A lone methionine stands out in the binding site of the trigger factor C-terminal domain-containing protein from a Candidatus Moranbacteria bacterium. It belongs to a nonpolar patch on a mostly helical surface rich in glutamate. The structures and binding effects described here were all computed, and none was measured.

Target sequence: MNNVEEQKSADNIQEIIVKEFGFEDLTDESQKELIERMTESVIKRVLVDAYAKLSESNRKEFEEMMENIEEVEPDSIDGFLREKLTDYDGIIQEAVSDLKKHISESTSSKE

Starting minibinder, 89 residues: MTREEYIEKFDELFDLLAEKIKELKEEGEDEEALIYYKMFYLIVKMAKKRFIRNGSNYTGFDVDKYMNFVKKVFSGELDLYDVFDLLDN

A model of the two together, with the target as the first chain:
Amino acid sequence: MNNVEEQKSADNIQEIIVKEFGFEDLTDESQKELIERMTESVIKRVLVDAYAKLSESNRKEFEEMMENIEEVEPDSIDGFLREKLTDYDGIIQEAVSDLKKHISESTSSKE
Amino acid sequence: MTREEYIEKFDELFDLLAEKIKELKEEGEDEEALIYYKMFYLIVKMAKKRFIRNGSNYTGFDVDKYMNFVKKVFSGELDLYDVFDLLDN
Repeated sequence: MNNVEEQKSADNIQEIIVKEFGFEDLTDESQKELIERMTESVIKRVLVDAYAKLSESNRKEFEEMMENIEEVEPDSIDGFLREKLTDYDGIIQEAVSDLKKHISESTSSKE
Repeated sequence: MTREEYIEKFDELFDLLAEKIKELKEEGEDEEALIYYKMFYLIVKMAKKRFIRNGSNYTGFDVDKYMNFVKKVFSGELDLYDVFDLLDN
């Protein structure tokens, strides 16, 4: 069984990216590299935006969870943010939308 | 770059980040500054896990770029907020 110990938060974001950008050949190495860069960019944006939206007390709890960073599991952080922020999915969608706009502008300039 | 070379670069970046976080804790830096380094550490951990699981010969995560930023923070050439300008872009 391959879904125990998965990085579910990153997988969810990557799935959204593949769908929103219409990647069709995931065996293509250039597409794989681009998808990974996009996934990393979205994760960065989501963490920063989610932290900024936490209440003062929830930020303190977040900081406690992150106390021993080497032992922190990413899916535990995702679960915490999803629990404390009712619009967490909206934060993710906004990050993907902003990335899509940025890439569209860059790609158009090459043309 | 080979998979082994990427893994070595990830591990080197972890070492630098862990050392920076430890240094800031010992200097009494507040949690607001520390939390952004810790979030960066988490991002690198997630990127390494994806790299290992996917079996790819490369990653989209630019380990050399982030290594350079961390080294500049150690030297004092950049501060914490310079790193997070990168994350916001």

The binder's helix 2 lay across this patch, with Ile35, Met39 and Leu42 against the target's Leu47, Tyr51, Phe62 and Met66. Each variant was made from, and compared with, the best design so far, called the incumbent. Edits always refer to binder residues.

## Variant 1: Ala47→Met

Ala47→Met, in helix 2, was predicted to improve binding. Alanine had made no steady contact, whereas methionine packed against the target's Glu40. A glutamate has a nonpolar stem beneath its charge, and the longer side chain probably profited by covering it. This variant became the incumbent.

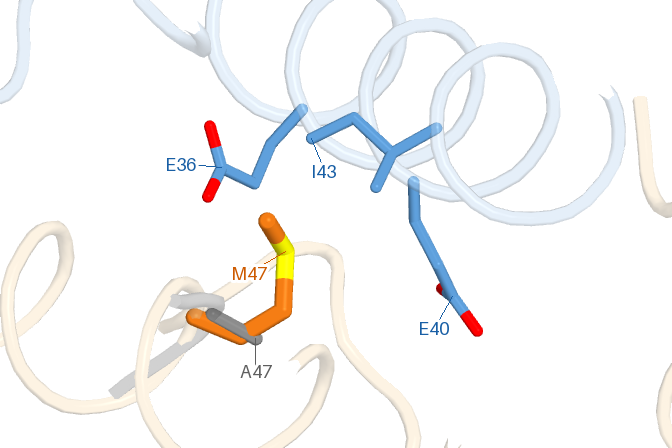
Ala47→Met beside the target's Glu36, Glu40 and Ile43, with the old side chain gray, the new one orange and target residues blue. Dashes in these pictures mark polar contacts in a single prediction; the discussion ignores those that don't recur across predictions.

## Variant 2: Tyr66→Met

In helix 3, Tyr66→Met was predicted to impair binding. Tyrosine had rested on the target's Glu40 and hydrogen-bonded to both it and Lys44. Methionine, lacking a ring and a hydroxyl, only grazed that lysine. The lost bonds and packing likely explained the decline, and tyrosine stayed.

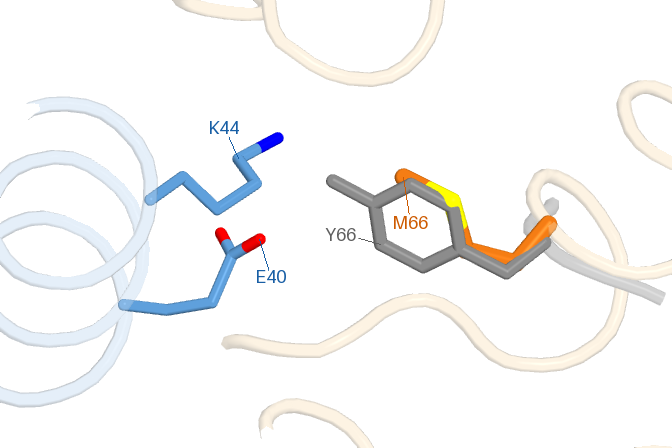
Tyr66→Met with the target's Glu40 and Lys44.

## Variant 3: Phe61→Tyr

The loop edit Phe61→Tyr impaired predicted binding and was dropped. Both rings lay against the target's Glu40, and the added hydroxyl gained no bond to the target. Binder Arg50 stopped packing on target Glu36, but the contacts offered no clear explanation.

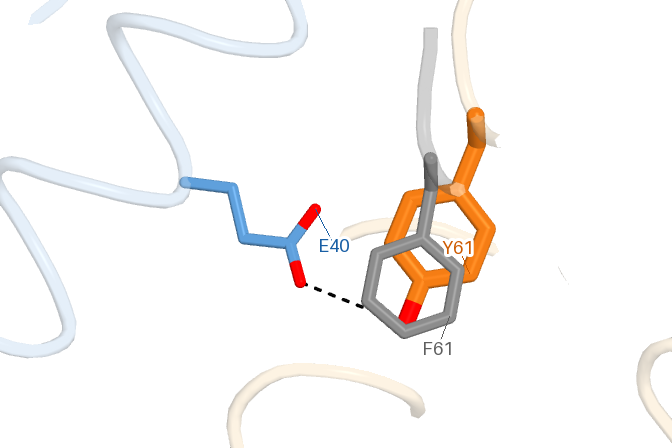
Phe61→Tyr next to the target's Glu40.

## Variant 4: Ile43→Thr

Ile43→Thr, in helix 2, left predicted binding about the same. Isoleucine had touched the target's Lys44 and Leu47, while the smaller threonine met its Ile43 and Lys44. Binder Leu42 picked up contact with target Leu47, perhaps compensating. The incumbent was retained.

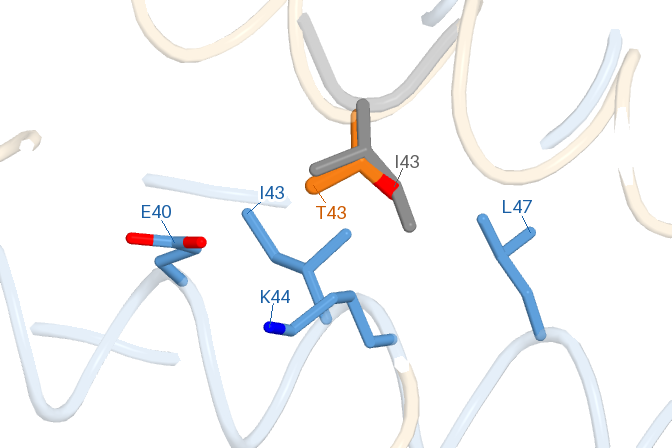
Ile43→Thr among the target's Glu40, Ile43, Lys44 and Leu47.

## Variant 5: Met39→Tyr

With Met39→Tyr in helix 2, binding was predicted to weaken. Methionine had packed on the target's Leu47 and Phe62. Tyrosine also reached its Tyr51 and Met66 and hydrogen-bonded to the Leu47 backbone. However, binder Lys45 lost a backbone bond to target Ile69, and binder Phe84 lost its packing. The rigid ring may have made its new contacts at the expense of the fit elsewhere, and it was not kept.

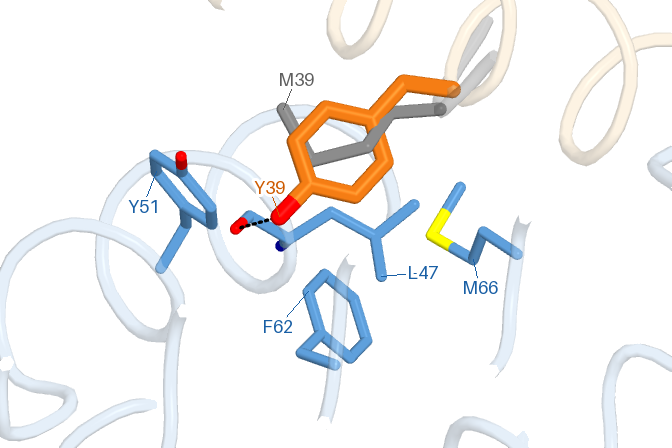
Met39→Tyr against the target's Leu47, Tyr51, Phe62 and Met66.

## Variant 6: Phe84→Tyr

Phe84→Tyr, in helix 4, was predicted to improve binding and was carried forward. Phenylalanine had leaned on the target's Lys44 and Val48, yet tyrosine made no steady target contact. Binder Met46 gained packing on target Ala10, but other contacts disappeared, leaving the benefit unexplained.

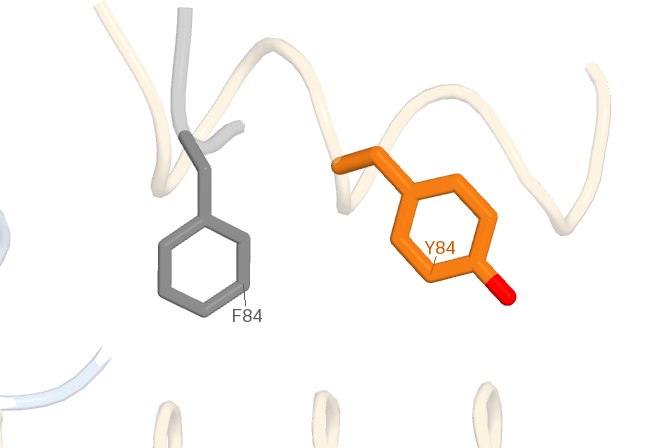
Phe84→Tyr, with the old binder laid onto the new pose and no target residue near enough to draw.

## Variant 7: Tyr41→Leu

Tyr41→Leu, in helix 2, was predicted to impair binding severely. Tyrosine had covered the target's Ile69 and Glu70, but leucine reached only the isoleucine. Binder Lys25 and Lys38 also lost their bonds to the backbone of target Glu67 and Met66, respectively. A broad ring seemed to steady this edge of the interface, and tyrosine remained.

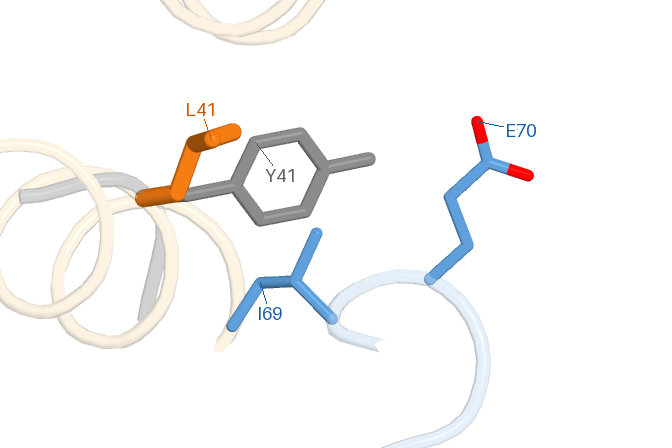
Tyr41→Leu beside the target's Ile69 and Glu70.

## Variant 8: Lys25→Glu/Tyr41→Asn/Met47→Arg

Lys25→Glu/Tyr41→Asn/Met47→Arg, spanning helices 1 and 2, greatly impaired predicted binding and was discarded. No reliable bound arrangement emerged. In the incumbent, Lys25 had bonded to the backbone of target Glu67, Tyr41 had covered target Ile69 and Glu70, and Met47 had packed on target Glu36 and Glu40. Adding negative charge near glutamates or removing packing surface could each have hurt, but the effects were inseparable.

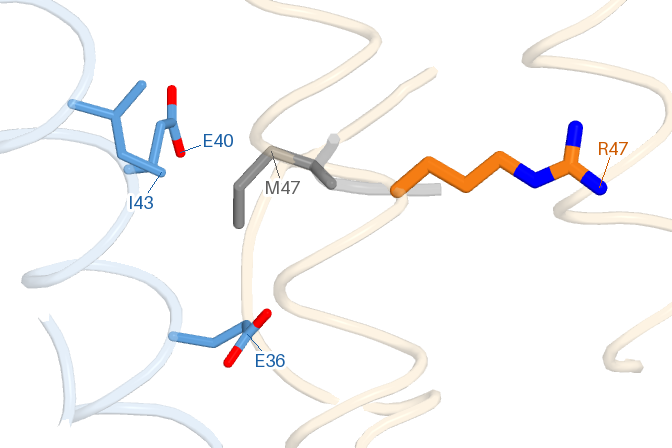
Met47→Arg near the target's Glu36, Glu40 and Ile43, with the variant laid onto the earlier design's pose.

## Variant 9: Met39→Leu/Tyr41→Phe/Phe61→Leu

Met39→Leu/Tyr41→Phe/Phe61→Leu, in helix 2 and the following loop, was predicted to impair binding sharply. Positions 41 and 61 kept their partners. Leu39 held the target's Phe62 and gained its Met66, but gave up Leu47 and Tyr51, while binder Ile35 lost target Phe62 and Met66. Poorer packing on the nonpolar patch was a plausible cause, though no single edit could be blamed. The incumbent stood.

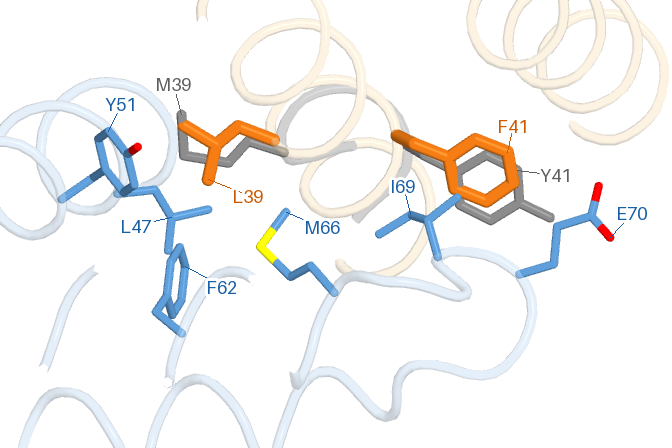
Met39→Leu and Tyr41→Phe with the target's Leu47, Tyr51, Phe62, Met66, Ile69 and Glu70.

## Variant 10: Lys38→Gln/Arg50→Met/Leu86→Val

Lys38→Gln/Arg50→Met/Leu86→Val, in helices 2 and 4, improved predicted binding, and all three edits were adopted. Gln38 preserved lysine's packing and its bond to the backbone of target Met66, without the salt bridge to Glu67. Met50 traded arginine's polar links to target Asp11, Gln14 and Glu36 for packing on Glu36 and Thr39. Where leucine had barely reached target Lys44, Val86 bonded to it through its own backbone.

Credit could not be divided among the edits. Together they suggested that exposed salt bridges, which compete with water, could be exchanged for a closer fit.

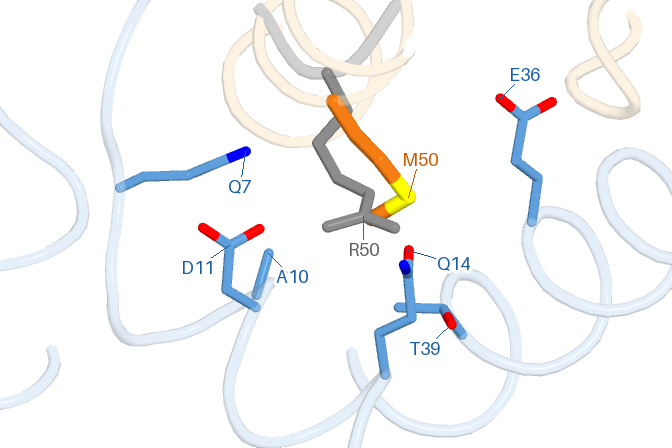
Arg50→Met among the target's Gln7, Ala10, Asp11, Gln14, Glu36 and Thr39.

## Variant 11: Asp88→Met

Asp88→Met, in helix 4, made little difference to predicted binding. Aspartate had no steady partner, and methionine reached the target's Val48. Packing so near the binder's end was apparently worth little, and the edit was set aside.

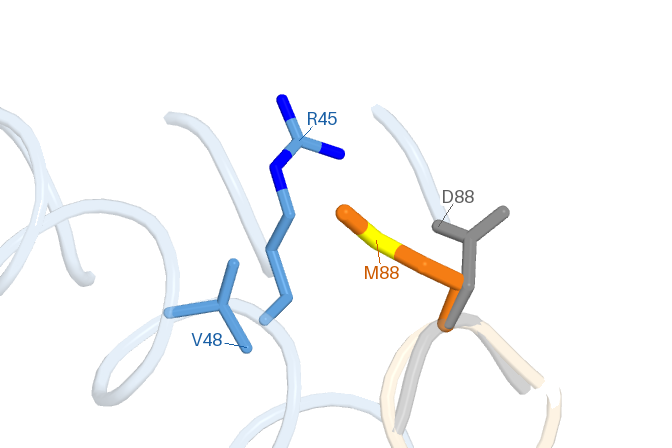
Asp88→Met near the target's Arg45 and Val48.

## Variant 12: Tyr36→Leu/Gly60→Asn/Val86→Tyr

Tyr36→Leu/Gly60→Asn/Val86→Tyr, in helix 2, the loop and helix 4, was predicted to impair binding greatly. Position 36 lost a faint contact with the target's Val48. Asn60 kept glycine's backbone bond to target Glu36 and added packing on Glu33, while Tyr86 lacked valine's backbone bond to target Lys44. That loss may have contributed, although this variant could not isolate it. None of the edits was kept.

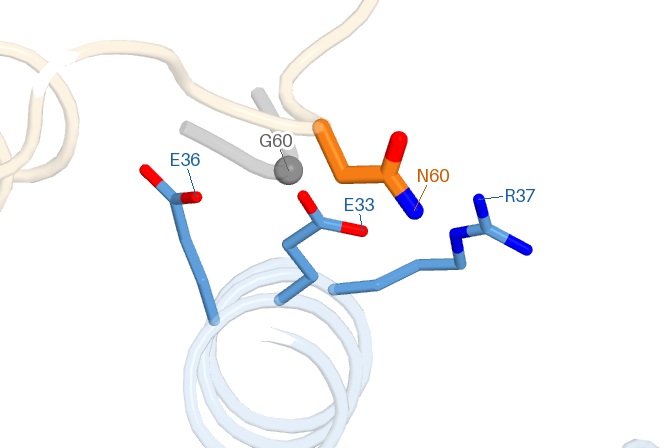
Gly60→Asn beside the target's Glu33, Glu36 and Arg37.

## Variant 13: Ala18→Val

Predicted binding hardly changed with Ala18→Val in helix 1. Valine packed on the target's Glu70, which alanine had only brushed, but binder Gln38 and Lys45 lost contacts with target Ile69. Gains and losses may have cancelled, and alanine stayed.

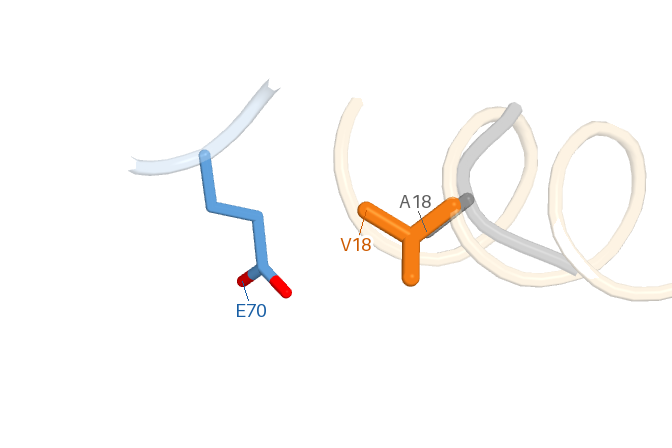
Ala18→Val next to the target's Glu70.

## Variant 14: Leu87→Glu

Leu87→Glu, in helix 4, caused a large drop in predicted binding and was rejected. Leucine had packed on the target's Val48, whereas glutamate found no steady partner, and binder Val86 lost its bond to target Lys44. A carboxylate is costly to bury against a nonpolar side chain, which probably unsettled this end of the helix.

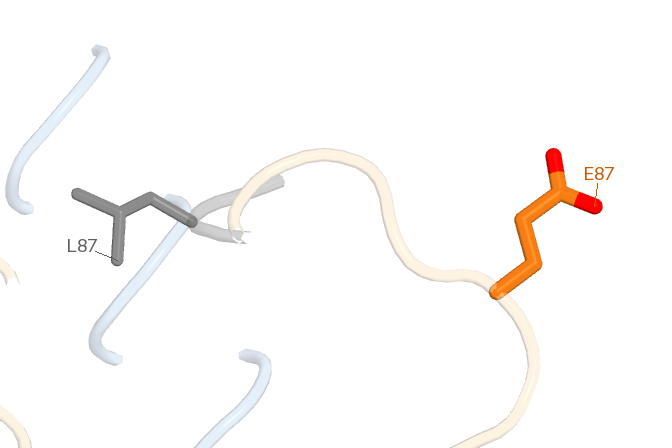
Leu87→Glu, with the old binder laid onto the new pose and no target residue within drawing range.

## Variant 15: Val86→Tyr

On its own, Val86→Tyr in helix 4 was predicted to impair binding, so valine remained. The backbone bond to target Lys44 vanished again, as did binder Tyr66's bond to that lysine and binder Leu87's packing on target Val48. The bulky ring, itself without steady target contact, probably shifted the helix. The decline was smaller than in variant 12, suggesting that one or both of the other edits there had added harm.

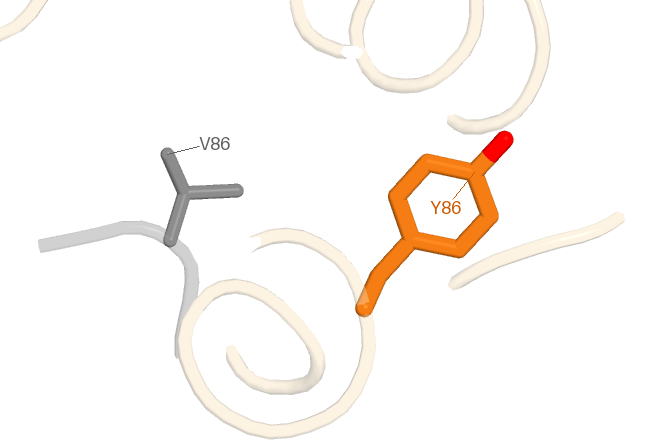
Val86→Tyr, with the old binder laid onto the new pose and no target residue close enough to show.

## Variant 16: Tyr41→Phe

Tyr41→Phe alone, in helix 2, left predicted binding essentially unchanged and was not adopted. Phenylalanine covered the target's Ile69 and Glu70 just as tyrosine had. Set beside the leucine result, this implied that the ring mattered and the hydroxyl did not. It also pointed to the other two edits as likelier causes of variant 9's decline, although the incumbent had since changed.

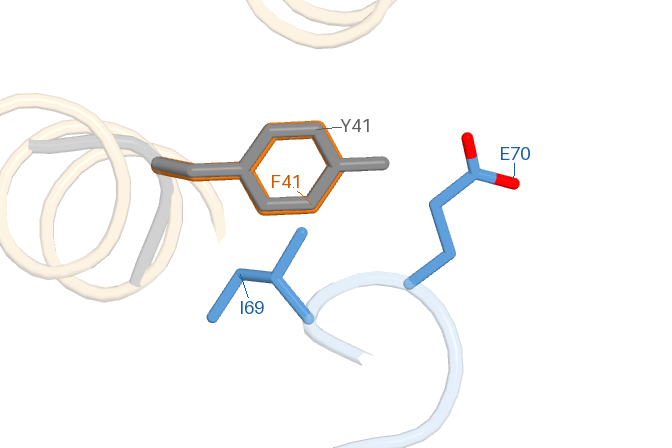
Tyr41→Phe against the target's Ile69 and Glu70.

## Variant 17: Arg53→Asn

Arg53→Asn, in helix 2, had no appreciable effect on predicted binding. Arginine's packing on the target's Val4 and salt bridge to its Asp11 gave way to a hydrogen bond with the backbone of target Glu5. These peripheral contacts seemed interchangeable, and the incumbent was kept.

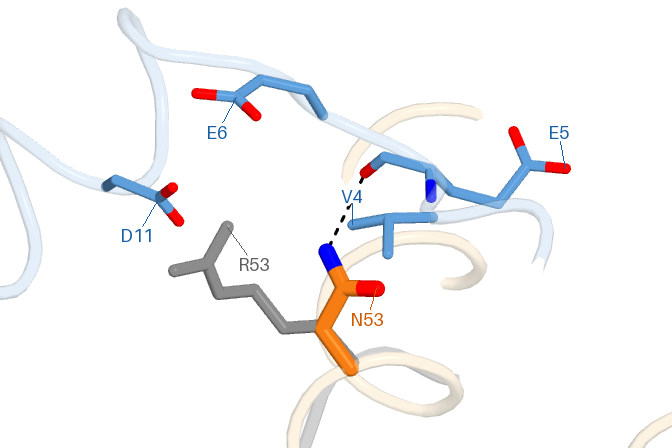
Arg53→Asn near the target's Val4, Glu5, Glu6 and Asp11.

## The resulting design

The best design was variant 10, carrying Lys38→Gln/Ala47→Met/Arg50→Met/Phe84→Tyr/Leu86→Val. It was predicted to bind far better than the starting design, with a confidently modelled interface.

Final sequence: MTREEYIEKFDELFDLLAEKIKELKEEGEDEEALIYYQMFYLIVKMMKKMFIRNGSNYTGFDVDKYMNFVKKVFSGELDLYDVYDVLDN

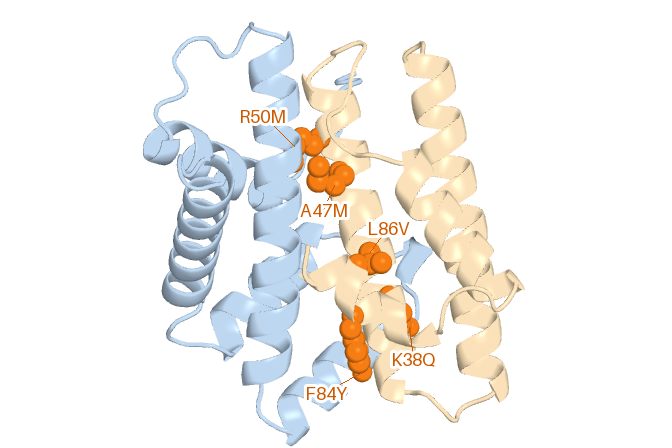
The final complex, with the target pale blue, the binder pale orange and side chains that differ from the start as orange spheres.

## What the target wants

The predictions favored a nonpolar face on binder helix 2, with Ile35, Met39 and Leu42 covering the target's patch around Leu47, Phe62 and Met66. Flexible methionine suited binder position 39, position 41 needed an aromatic ring over target Ile69 and Glu70, and Met47 usefully covered the stems of target Glu36 and Glu40. Binder Lys25, Gln38 and Lys45 bonded to the target backbone alongside the patch, although none was tested alone.

Beyond that helix, the predictions favored binder Phe61 against target Glu40, Tyr66 bonding to target Glu40 and Lys44, compact Val86 near that lysine, and nonpolar Leu87 on target Val48. Tyrosine was preferred at binder position 84 for unclear reasons, while positions 18, 43, 53 and 88 tolerated the edits tried. The choices to avoid were tyrosine at 39, 61 or 86, leucine at 41, methionine at 66 and glutamate at 87. Although the site was acidic, the predictions favored close packing and well-placed hydrogen bonds over keeping every salt bridge.